Nanobody variants against a Bacteroidota phosphoribosylpyrophosphate synthetase

The target is phosphoribosylpyrophosphate synthetase from Bacteroidota: MEAYDTLVHGIEGLRKQGYTKDFNLNNNCIEASDRSCKLLHNEFEIDKFFRFEGETNPADSSILYAISSLKDDTKGVLVNAYGIYSDDMTDEMIKKLNL

The starting nanobody, numbered sequentially rather than by an antibody scheme: QLQLQESGPGLVKPSETLSLTCTVSGGSVSDRNSIWGWIRQPPGKGLEWIGDILASGPTYYNPSLENRVTISVDTSKNQFSLKLSSVTAADTAVYYCARTRYDLSIGWLQRVRGQGTLVTVSS

The two are predicted to dock like this:
Amino acid sequence: MEAYDTLVHGIEGLRKQGYTKDFNLNNNCIEASDRSCKLLHNEFEIDKFFRFEGETNPADSSILYAISSLKDDTKGVLVNAYGIYSDDMTDEMIKKLNL
Amino acid sequence: QLQLQESGPGLVKPSETLSLTCTVSGGSVSDRNSIWGWIRQPPGKGLEWIGDILASGPTYYNPSLENRVTISVDTSKNQFSLKLSSVTAADTAVYYCARTRYDLSIGWLQRVRGQGTLVTVSS
């Protein structure tokens, strides 16, 4: 079973698998940090995800998602803080990410 | 403000080694929360990840290139570099250096990319 002991090892492992875009979460979409790609909640799939806890503070936990675009061959990663929601995040996006 | 600038020869002969340097300003290559990397875009094609290096030393390479790639850091010059050996015309691309920085407290990644430099492999 695929597992990673740290966030950085997860990011690097996924990059080796072709997940080379770095996505950030927006209200109803994810957007590549270089702004080359923007995907709505229904325009991507979550292929797998991994949970990590903060080394100093366990409350600083995060989820690393492996993302595949449904619009083209784009693959990337998304990191989001577990249990933290933006007031502006849509219900569709929250449900998509199992936040 | 962090800035990244690629430098190196724009023309490399087949079978030789492509060598590029990324000069970092407004930040440090020794930052522990940063991943320093190289990507490329062949003409008319998508971006291809080449590899990364962490400030702590470990390197990670694209499996399709890993036998030809070396990435290194020069902390005294605040630079990191790419060497790609045994090049062919297929290695012609715009090469970019990049930094991915992460922040676990807000679950966020930030990527800053240089402007890119064209490297042509030709006789």

Every structure and binding change here is a computational prediction, not a measurement.

1. Q: With D52W in CDR2, plus T100Y and L104H in CDR3, does the binder become less sticky toward the target? A: Yes, it is predicted to be far less sticky. In the starting binder, D52 forms a salt bridge with target R15, T100 hydrogen-bonds to target R15 and D22, and L104 rests against target L7. The variant has no reliable pose. Two bulky rings may crowd the polar patch around R15, but this variant cannot single out a swap. The starting sequence remains the working design.

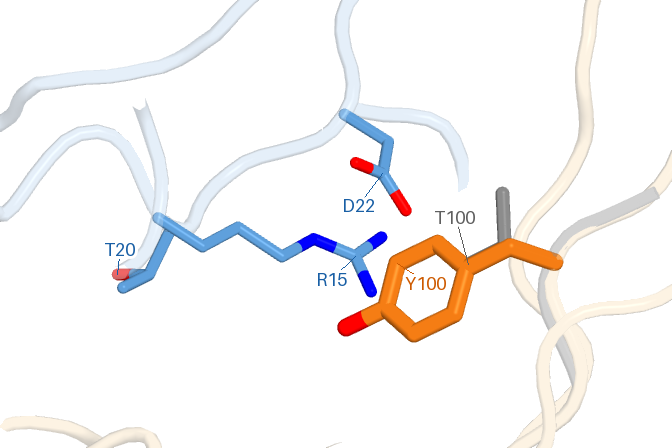
T100Y laid onto the earlier design's pose near target R15, T20 and D22, with the old side chain gray, the new one orange and target residues blue. Here and below, any dashes link polar atoms that lie close in one sampled model; only those that persist from model to model count as bonds in the text.

2. Q: Is Y61P, in CDR2, a gain, a loss or neutral for binding? A: A large predicted loss. Binder Y61 only grazes target K16, so its contacts do not explain why the variant fails to dock convincingly. Proline restricts the backbone and may displace the neighboring binder Y60.

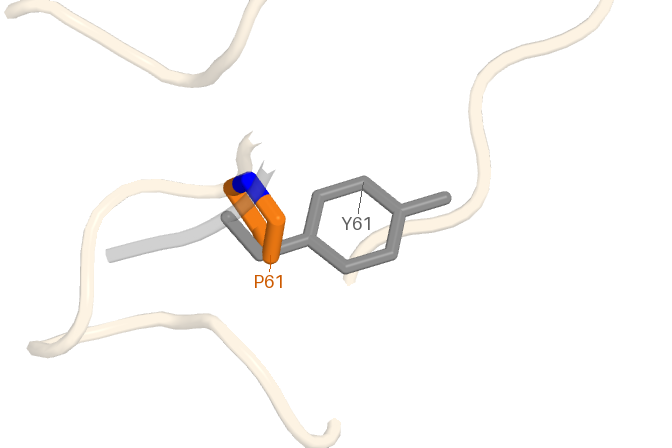
Y61P, with no target residue close enough to be drawn.

3. Q: Before I put Y60S on the order sheet, does it hurt binding? A: Yes, predicted binding suffers badly. This CDR2 tyrosine hydrogen-bonds to target H9 and lies against target E12 and K16, all on one helix. Serine keeps a hydroxyl but probably cannot reach across that surface, and the binder's placement becomes uncertain.

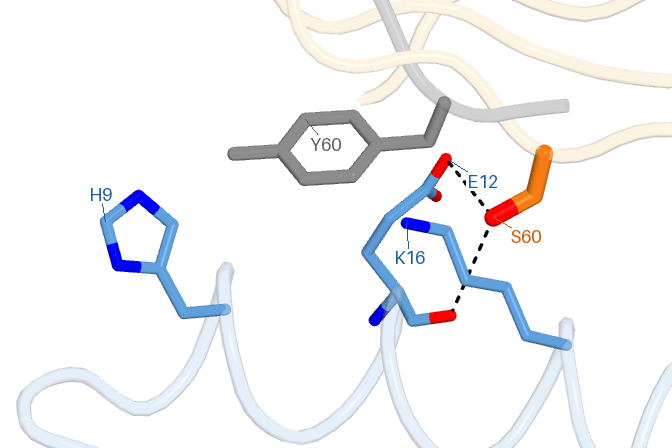
Y60S with target H9, E12 and K16.

4. Q: Does L54V, in CDR2, make the binder less sticky? A: Yes, less sticky in the prediction. Binder L54 makes a hydrophobic contact with target V8, while the valine version yields no dependable pose. Valine is also nonpolar, but it is shorter and branches nearer the backbone, so reach may matter here.

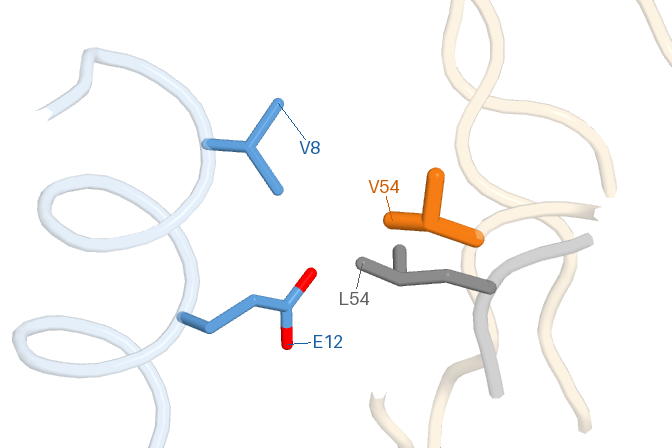
L54V with target V8 and E12.

5. Q: How would you label I35K, in CDR1: gain, loss or neutral? A: A computed loss, and a large one. Binder I35 sits against target V8 and I11, a hydrophobic patch on the helix. With lysine, no clear binding arrangement emerges. Burying a positive charge on that patch, close to target R15, is probably costly.

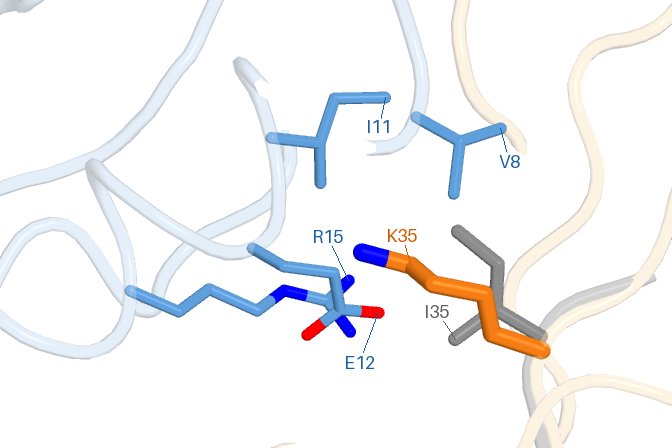
I35K laid onto the earlier design's pose, with target V8, I11, E12 and R15.

6. Q: Before I order T100K, in CDR3, does it hurt binding? A: Yes, binding is expected to suffer greatly. The small hydroxyl of binder T100 hydrogen-bonds to both target R15 and D22, which carry opposite charges. Lysine could in principle pair with D22, but the model cannot place this variant with confidence. A long, positive side chain likely fits poorly beside R15.

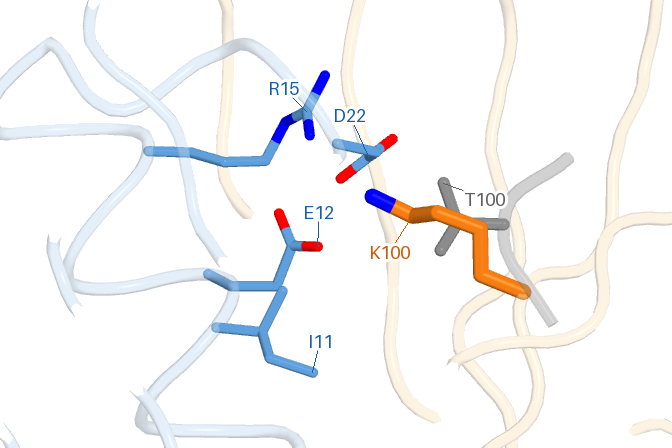
T100K with target I11, E12, R15 and D22.

7. Q: With D52L, does the binder lose stickiness? A: Yes, a great deal of it, as modelled. Binder D52 lies against the like-charged target E12, but it also forms the salt bridge with target R15. Leucine would remove both the repulsion and the attraction, and it leaves the pose unresolved. The salt bridge appears to be worth more than the repulsion costs.

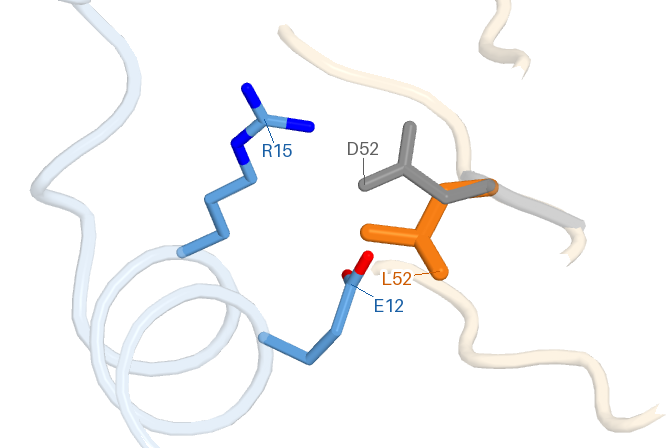
D52L laid onto the earlier design's pose, with target E12 and R15.

8. Q: Gain, loss or neutral for I35T? A: A predicted loss. Threonine is branched like isoleucine, but it is smaller and polar, and the variant has no trustworthy pose. The setback is milder than with lysine, and both results suggest that target V8 and I11 need a nonpolar partner.

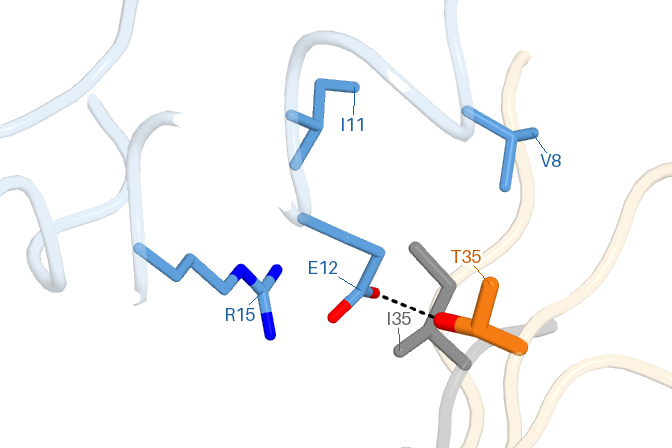
I35T with target V8, I11, E12 and R15.

9. Q: Before L104Y goes on the order sheet, does it hurt binding? A: No, it is predicted to help. This CDR3 position trades leucine's contact with target L7 for tyrosine's contact with target D60. Elsewhere, binder I35 picks up target E12, while binder Y102 leaves target V8, meets target V79 and hydrogen-bonds to the backbone of target A81. The larger, partly polar ring seems to seat the loop better against the target's strands. L104Y joins the working design.

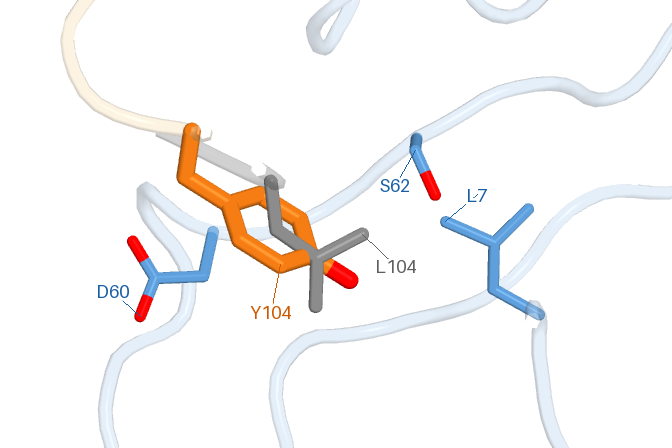
L104Y with target L7, D60 and S62.

10. Q: Does R111D, in CDR3, leave the binder less sticky? A: Yes, far less sticky by the computation. Binder R111 forms a salt bridge with target D22, despite sitting near the positive target R15. Aspartate might suit R15, but no firm pose results. Reversing the charge probably turns the attraction to D22 into repulsion.

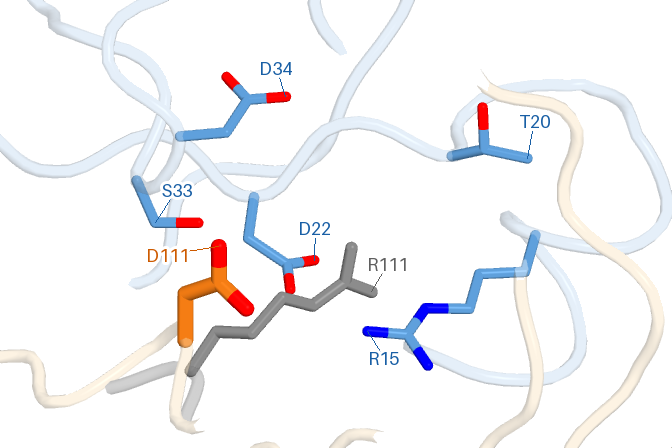
R111D laid onto the earlier design's pose, with target R15, T20, D22, S33 and D34.

11. Q: Which label fits G107R, in CDR3: gain, loss or neutral? A: A predicted gain. Binder G107 only brushes target V79, whereas arginine rests on target A81, and binder Y60 regains its contact with target K16. No new salt bridge appears, so the benefit may come from the long side chain covering surface that glycine cannot. The working design now carries L104Y and G107R.

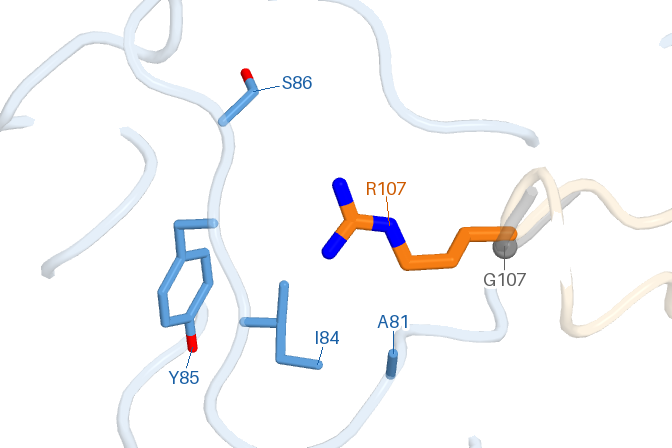
G107R with target A81, I84, Y85 and S86.

12. Q: If I order W108R, also in CDR3, will it hurt binding? A: Yes, modelled binding suffers badly. Tryptophan and arginine both lie against target N24. Binder Y104 gains a contact with target A81, and binder L54 loses one with target E12. These small shifts do not explain so large a drop, though the broad tryptophan ring may cover N24 better or brace the loop.

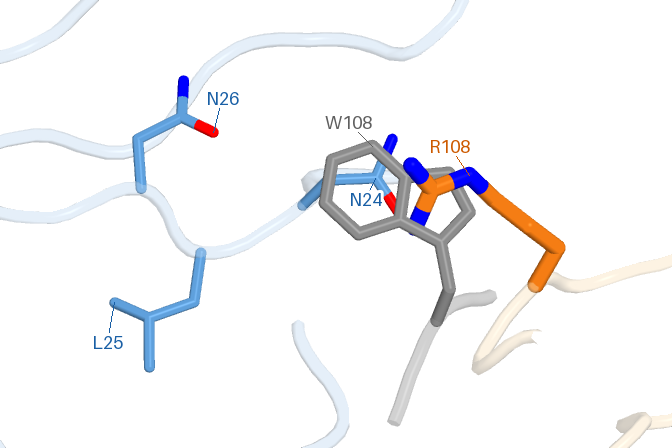
W108R with target N24, L25 and N26.

13. Q: Is the binder less sticky with Y60L? A: Yes, it is predicted to be much less sticky. In the working design, binder Y60 lies across target E12 and K16, and with leucine the model settles on no pose. Since serine also fares badly, neither a hydroxyl nor hydrophobic bulk alone seems to replace the flat aromatic side chain.

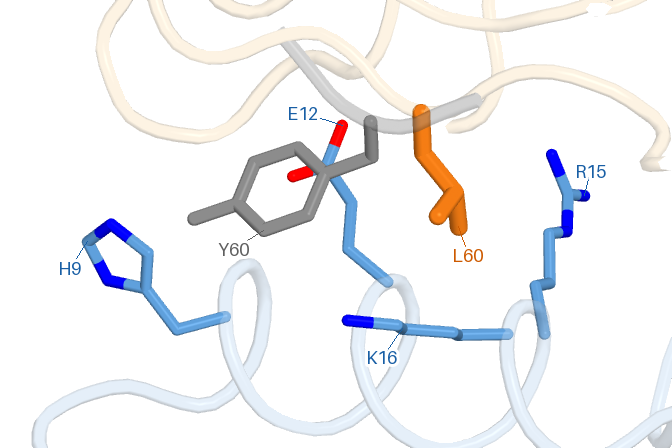
Y60L with target H9, E12, R15 and K16.

14. Q: Are I35T, Y60H and Y102R, one swap in each CDR, together a gain, a loss or neutral? A: A large computed loss. Beforehand, binder I35 touches target V8, I11 and E12, binder Y60 touches target E12 and K16, and binder Y102 touches target L7 and V79. Afterward, the complex is too uncertain to read. I35T is unfavorable alone in variant 8, but the shares of the other two swaps are unknown.

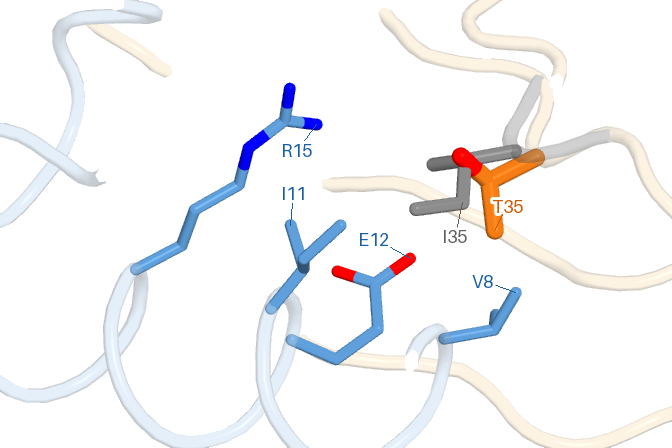
I35T laid onto the earlier design's pose, beside target V8, I11, E12 and R15.

15. Q: Before I add Y102L to the order, does it hurt binding? A: Yes, predicted binding falls sharply. Binder Y102 spans target L7 on the helix and target V79 on a strand. Leucine matches their hydrophobic character, yet gives no convincing pose. The ring's length and shape, and perhaps its hydroxyl, appear to matter.

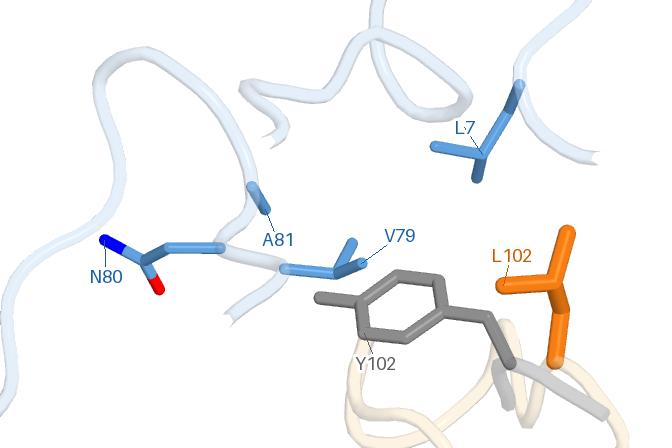
Y102L with target L7, V79, N80 and A81.

16. Q: With S56D, P58S and Y61E, all in CDR2, does the binder become less sticky? A: No, it is predicted to become stickier. Binder S56 and P58 have no lasting target contact, whereas D56 hydrogen-bonds to target H9 and S58 skims it. Binder E61, like the tyrosine before it, only grazes target K16. In CDR3, Y102 gains a contact with target A81, and R107 hydrogen-bonds to the backbone of target I84. Aspartate is a natural hydrogen-bond partner for histidine, but no variant separates the three swaps. All three enter the working design.

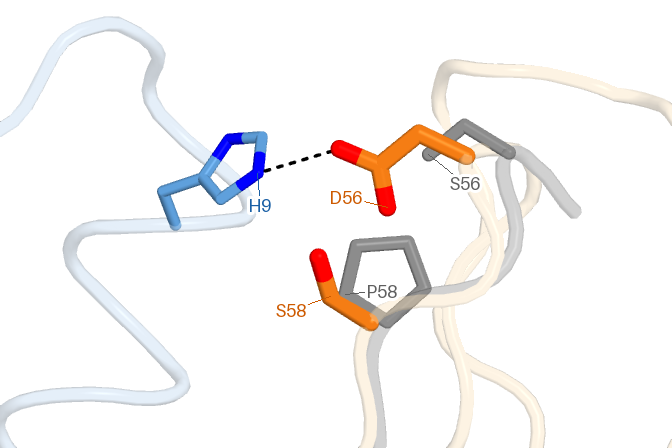
S56D and P58S with target H9.

17. Q: Does W108H count as a gain, a loss or neutral? A: A modelled loss. Histidine keeps the contact with target N24, but binder Y102 no longer rests against target A81. The penalty is smaller than for arginine in variant 12, which suggests that a small ring can partly stand in for a large one.

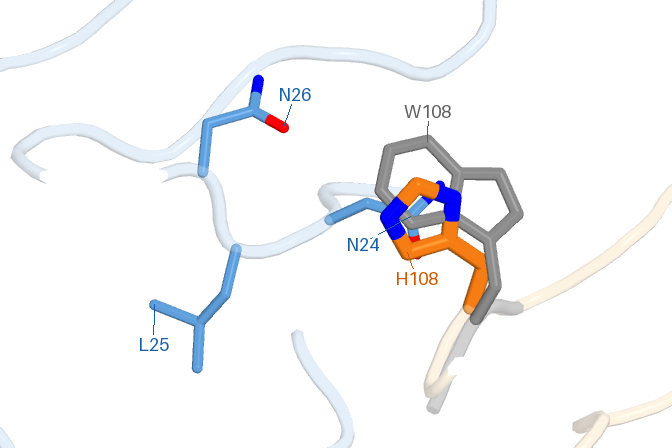
W108H with target N24, L25 and N26.

18. Q: Before I order Y104Q, L109K and R111Y together in CDR3, do they hurt binding? A: Yes, binding is predicted to suffer greatly. Binder Y104 lies against target D60 and A81 and hydrogen-bonds to the D60 backbone, while glutamine touches target S62 instead. Binder L109 rests on target D22 and makes a backbone hydrogen bond with target N24; lysine still bonds to N24 and forms a salt bridge with D22. Binder R111 gives up its own bridge to D22 for a tyrosine with no steady contact. Binder Y102 gains target I11, but in the framework W49 loses target K16 and T20, and P63 loses K16. The new salt bridge apparently cannot offset these losses, though no single swap can be blamed. The working design stays as it is.

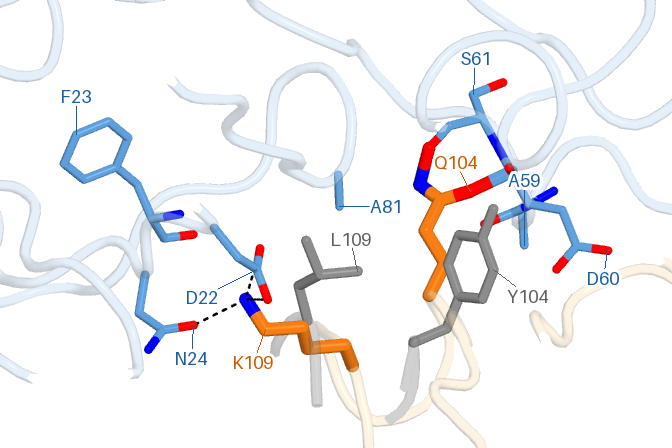
Y104Q and L109K with target D22, N24, D60 and A81 among the residues drawn.

The best design overall is variant 16, which carries S56D, P58S, Y61E, L104Y and G107R. It has a confidently modelled interface and is predicted to bind far better than the start.

Its sequence: QLQLQESGPGLVKPSETLSLTCTVSGGSVSDRNSIWGWIRQPPGKGLEWIGDILADGSTYENPSLENRVTISVDTSKNQFSLKLSSVTAADTAVYYCARTRYDYSIRWLQRVRGQGTLVTVSS

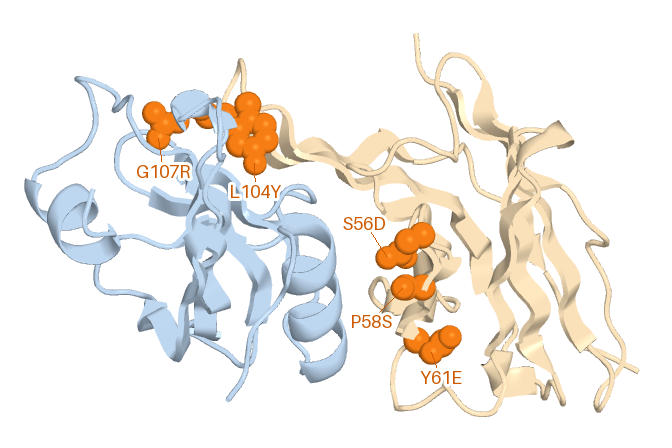
The whole final complex, with the target pale blue, the binder pale orange and the side chains that differ from the start as orange spheres.

Along the target's helix, the predictions favor hydrophobic side chains with enough reach: binder I35 against target V8 and I11, and binder L54 against V8. They also favor tyrosine at binder position 60, lying across target E12 and K16, while framework W49 and P63 add contacts around K16. Binder D56 reaches target H9, although its benefit is seen only together with S58 and E61.

At the target's charged pair, R15 and D22, the predictions favor an opposite charge for each, binder D52 and R111 respectively, even with like charges nearby. A small, polar threonine suits binder position 100 beside them.

Across the target's strands and nearby surface, the predictions favor large CDR3 side chains: Y102 on target L7, V79 and A81, Y104 on target D60 and A81, R107 on target A81 and I84, and W108 on target N24. The first three also hydrogen-bond to the target's backbone, and binder L109 adds contacts with target D22 and N24. In the binder, the predictions argue against polar residues at 35, a shorter side chain at 54, proline at 61, lysine at 100, losing the charge at 52 or reversing it at 111, and giving up the large aromatic side chains at 60, 102 and 108.